Side-chain swaps in an antibody Fv against a bacterial Schlafen protein

The target is a bacterial Schlafen AlbA-2 domain-containing protein, possibly a single domain of it: MKSETNRIEYKQQLINDLEKEAVAFLNYHEGGIIYIGINKTGKVVGVSDTDGDMLKIKDRLKNNIMPSCTGLFDVAVENLESKDLIKITLASGTEKPY

The starting Fv, with heavy (HC) and light (LC) chains each numbered sequentially, is: VH: QITLKESGPTLVKPTQTLTLTCTFSGFEGSILVSMISWIRQPPGKALEWLASIYFIHGDKNNPSLKSRLTVTKDTSKNQVVLTMTNMDPVDTATYYCARNKKVSGGFFVIDVWGQGTLVTVSS VL: DIQMTQSPSSLSTSVGDRVTITCRASQGISNALAWYQQKPGKAPKLLIYAASTLQSGVASRFSGSGSGTDFTFTISSLQPEDVATYFCQQYYRNPYTFGQGTKLEIK

All structures and binding outcomes here are predictions, with no experimental measurement behind them.

The first design, HC I56F/G106Y, ranks far worse than the starting Fv, which remains the reference. In CDR-H3, the glycine backbone hydrogen-bonds to target I8 and E9. Tyrosine reaches target E21, A24 and F25 but loses both bonds, suggesting that its bulk displaces the loop from the target strand. The CDR-H2 phenylalanine keeps the contacts with target Y35 and L80, so it seems the less likely cause.

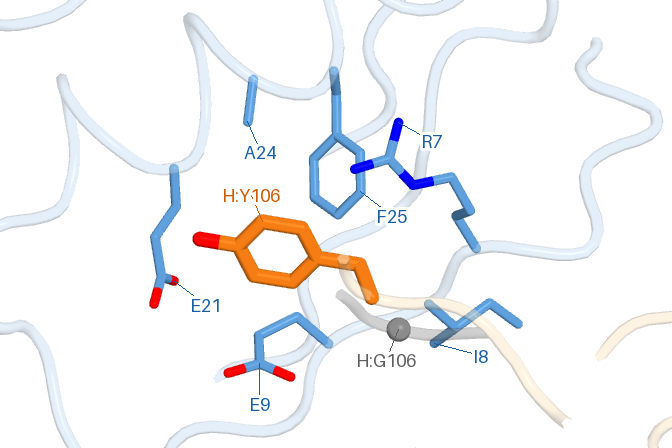
HC G106Y near target R7, I8, E9 and F25, with the old side chain gray, the new one orange and target residues blue. These views use one predicted model apiece and draw its polar contacts as dashes; some don't hold up in repeat predictions, and the text doesn't count them.

HC K60R/K102H is predicted to bind far better and becomes the reference. Arginine in CDR-H2 preserves the salt bridge to target E30. Histidine in CDR-H3 trades a salt bridge with target E9 for a hydrogen bond to the target I8 backbone, while staying against Y10. Another bond to this strand may be worth more than a flexible lysine's charge pair, although neither swap is tested alone.

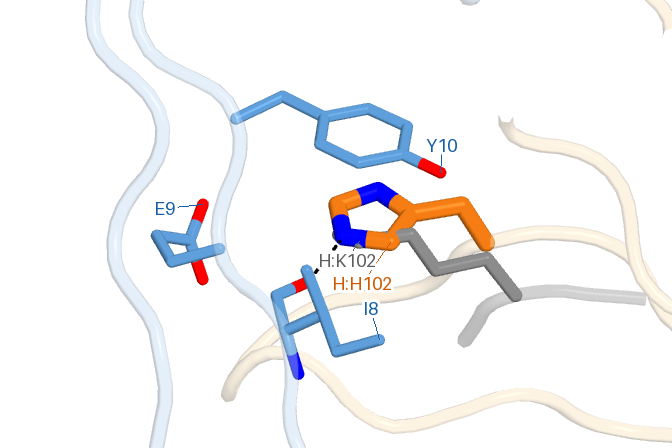
HC K102H beside target I8, E9 and Y10.

Pairing HC Y54K with LC R93S leaves computed binding about the same, and neither swap is kept. The CDR-H2 lysine gives up tyrosine's contacts with target Y10 but bonds to the target T5 backbone. In CDR-L3, serine hydrogen-bonds to target H29, where arginine rested against it. The pose also shifts, so gains and losses may cancel.

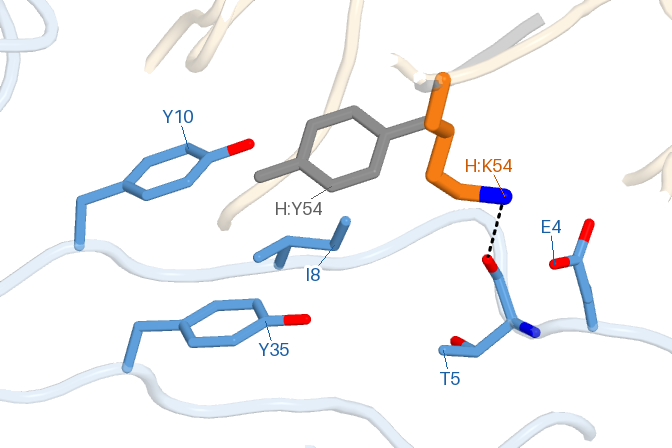
HC Y54K among target T5, I8 and Y10.

With HC I56N/G105Y, computed binding goes down. Isoleucine lies against target Y35 and L80, whereas asparagine still meets L80 but hydrogen-bonds to Y35 and E78. These bonds may not repay the cost of stripping water from an amide on a largely hydrophobic patch. The CDR-H3 tyrosine retains the backbone bond to target R7 and adds nothing.

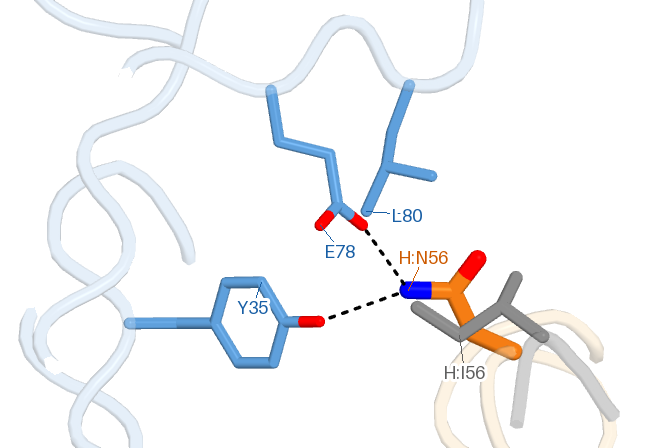
HC I56N with target Y35, E78 and L80.

HC G29T/H102Y underperforms the reference in silico. Threonine firms up a marginal CDR-H1 contact with target T41, but neighbouring HC S30 loses its bonds to target G42 and E81. Tyrosine bonds to target E9 and reaches K40, yet forfeits histidine's bond to the I8 backbone, which fits the idea that this bond matters.

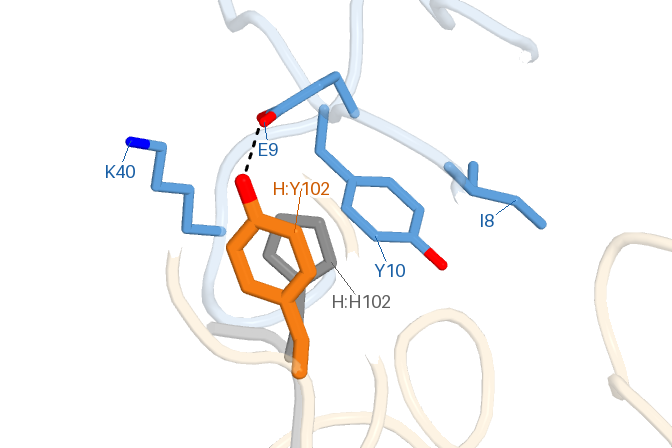
HC H102Y beside target I8, E9, Y10 and K40.

The design carrying HC M35D/G105D ranks far worse. Methionine in CDR-H1 only grazes target N6, and its replacement only grazes Y10, while HC D105 keeps the backbone bond to target R7. Elsewhere, HC S30 and V33 lose hydrogen bonds to the target. A charge at HC 35, usually a sheltered position in antibodies, may unsettle that loop.

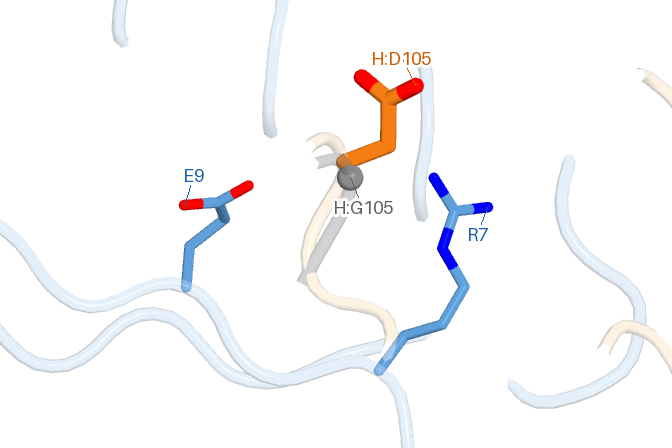
HC G105D next to target R7 and E9.

HC S30D/V33F, both in CDR-H1, is predicted to impair binding. Serine's hydrogen bond to target E81 gives way to a close approach between two negative charges. Phenylalanine retains valine's contacts with target Y10 and I38 and extends to Y35, V44 and L80. Repulsion plausibly outweighs the wider contact, though the larger ring could also crowd the site.

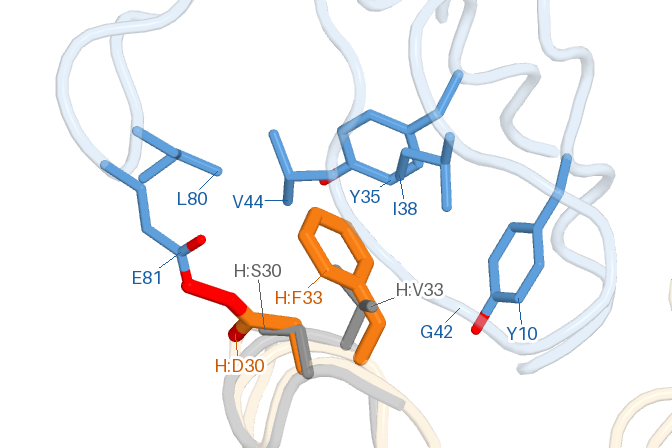
HC S30D/V33F among target Y10, Y35, I38, V44, L80 and E81.

HC M35A with LC R93Y outperforms the reference in silico, and both swaps are carried forward. Alanine makes no lasting target contact, while tyrosine lies against target H29 as arginine did, perhaps suiting the histidine ring better. CDR-H1 also rearranges: HC S30 loses its bonds, and HC L32 takes over from HC V33 in bonding to target Y10 while settling against I38 and L80. Either swap could account for the gain.

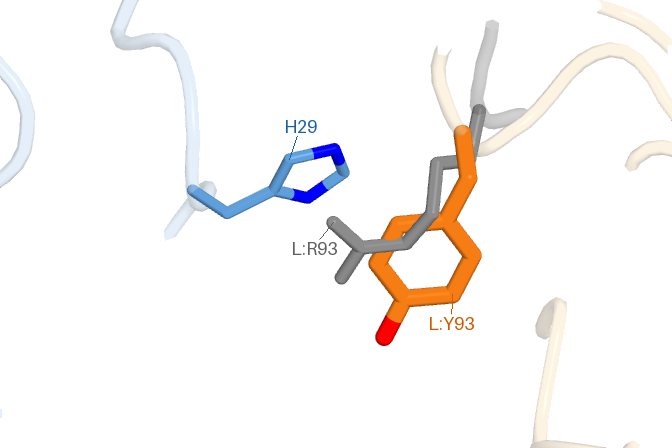
LC R93Y beside target H29.

Against this new reference, HC R60T with LC Y91Q ranks about the same and is not retained. Threonine loses the salt bridge to target E30 and the bond to the E4 backbone, so these appear dispensable, or are offset by new contacts from HC Y54 and LC Y96 to target N6. In CDR-L3, glutamine bonds to target N6 through its backbone, just as tyrosine does.

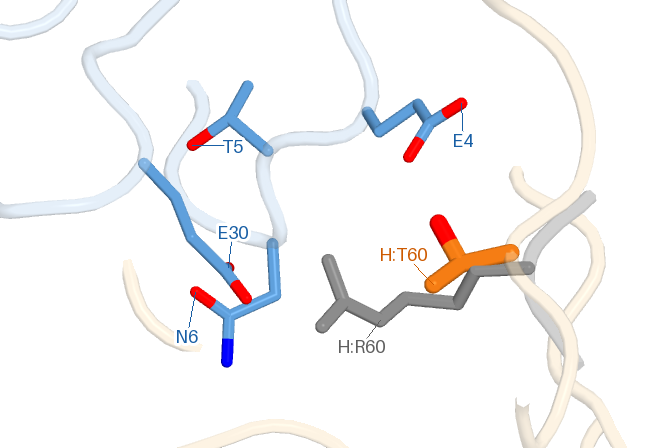
HC R60T near target E4, N6 and E30.

Computed binding is essentially unchanged by HC R60H/G105D, so the reference stands. Histidine replaces the salt bridge to target E30 with a hydrogen bond, and aspartate preserves the backbone bond to target R7. Tolerance of HC G105D here points to HC M35D as the source of the earlier large drop, although the backgrounds differ.

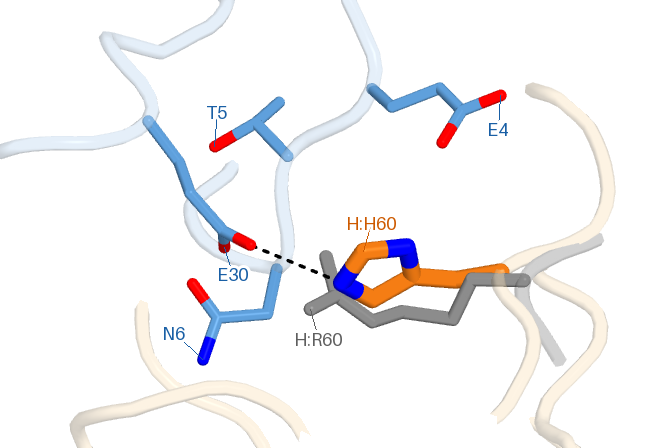
HC R60H with target E4, N6 and E30.

HC H102N/F108W, both in CDR-H3, is predicted to bind about as well as the reference and is set aside. Asparagine reproduces histidine's bond to the target I8 backbone and its contact with Y10, suggesting that a compact polar group suffices. Tryptophan covers target I8 and Y10 like phenylalanine and adds a bond to the N6 backbone, but HC L32, Y54 and H57 each lose an interaction.

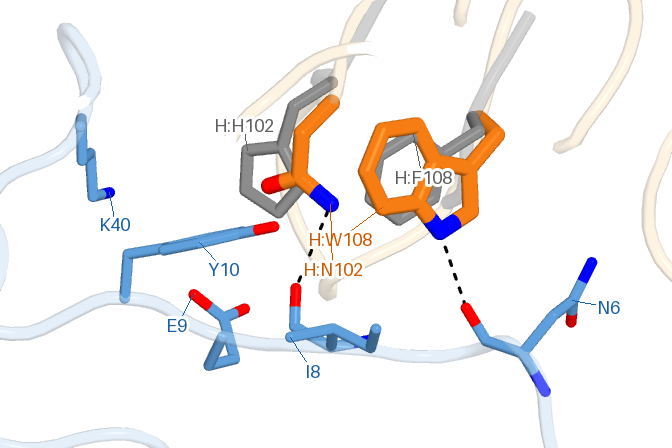
HC H102N/F108W around target N6, I8 and Y10.

Combining HC H57M with LC Y91N gives a design that ranks worse. Methionine in CDR-H2 touches target I8 and I33 but cannot replace histidine's hydrogen bond to the S3 backbone, and adjacent HC I56 loses its bond to target Y35 and its contact with L80. The asparagine keeps the backbone bond to target N6 and adds one from its side chain, making the HC swap the likelier liability.

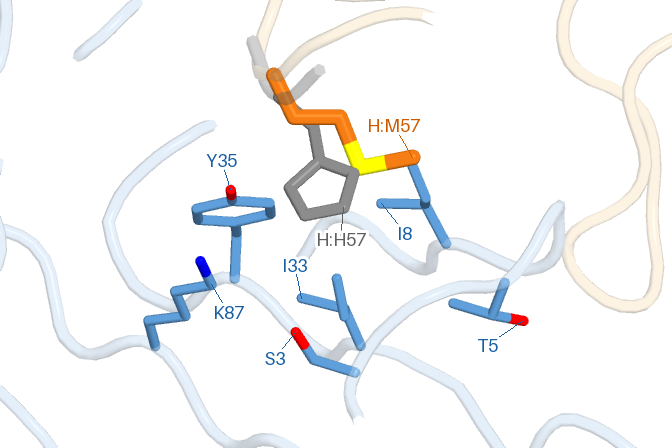
HC H57M among target S3, I8, I33 and Y35.

HC Y54E/I56H is predicted to bind worse. Tyrosine's contact with target I8 disappears, and glutamate finds no stable partner. Histidine stays against target Y35 and L80 and bonds to E78, but loses the Y10 contact and the backbone bond to Y35. As with asparagine at HC 56, polarity seems a poor exchange for hydrophobic contact, though the glutamate may contribute as much.

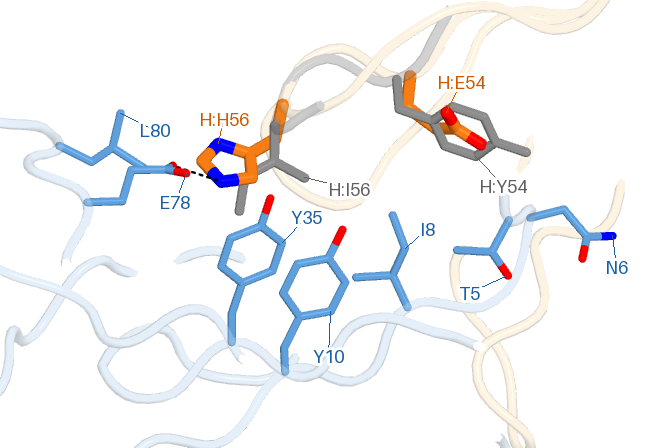
HC Y54E/I56H near target I8, Y10, Y35, E78 and L80.

HC R60S with LC Y91N performs on a par with the reference in silico and is not adopted. Serine keeps the bond to the target E4 backbone without the E30 salt bridge, again implying that the charge is optional. Asparagine maintains the backbone bond to target N6, and its tolerance here further implicates HC H57M in the earlier loss.

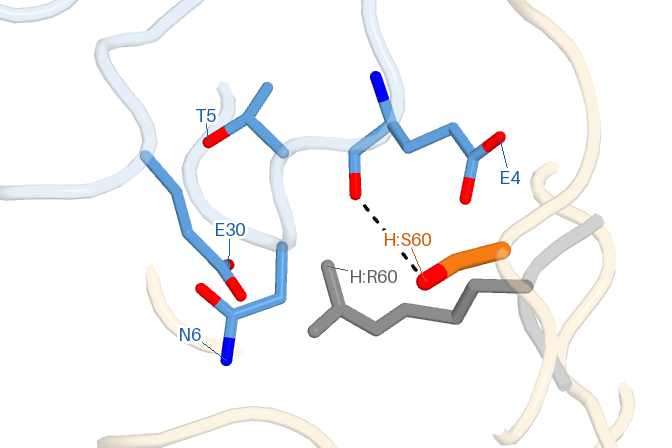
HC R60S beside target E4, N6 and E30.

Computed binding goes down with LC Y91H/Y93S. Histidine preserves the backbone bond to target N6, while serine exchanges the ring contact with target H29 for a hydrogen bond. LC Y92 also loses its backbone bond to that residue. Serine earlier matched arginine in a paired swap, so a preference for an aromatic ring at LC 93 fits all the variants tried.

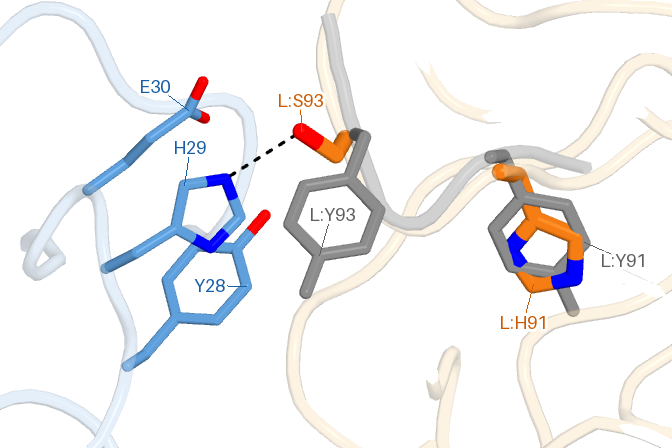
LC Y91H/Y93S with target Y28, H29 and E30.

The best design overall carries HC M35A/K60R/K102H and LC R93Y. It ranks far better than the starting Fv, and its interface is modelled with confidence.

Its sequence is: VH: QITLKESGPTLVKPTQTLTLTCTFSGFEGSILVSAISWIRQPPGKALEWLASIYFIHGDRNNPSLKSRLTVTKDTSKNQVVLTMTNMDPVDTATYYCARNKHVSGGFFVIDVWGQGTLVTVSS VL: DIQMTQSPSSLSTSVGDRVTITCRASQGISNALAWYQQKPGKAPKLLIYAASTLQSGVASRFSGSGSGTDFTFTISSLQPEDVATYFCQQYYYNPYTFGQGTKLEIK

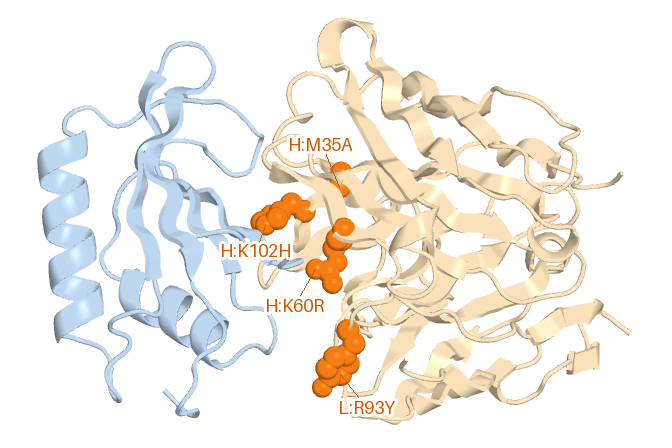
The final complex, with the target pale blue, the binder pale orange and side chains that differ from the start as orange spheres.

The predictions favor a binder whose CDR-H3 hydrogen-bonds along the target strand from R7 to Y10. This points to glycine at HC 106 and a compact polar residue, histidine or asparagine, at HC 102, with the rings of HC F107 and F108 covering the nearby surface. HC L32, V33 and I56 supply aliphatic contact to the patch around target Y10, Y35 and L80, while HC H57 bonds to the target S3 backbone. Tyrosines at LC 92 and 93 suit target Y28 and H29, and a small neutral residue appears to suit HC 35. HC 60 and LC 91 accept several polar alternatives.

Because every swap comes with a partner, the features to avoid are inferences: bulk at HC 106 and possibly HC 105, tyrosine at HC 102, acidic residues at HC 30, 35 or 54, polar replacements at HC 56, and loss of the hydrogen-bonding side chain at HC 57.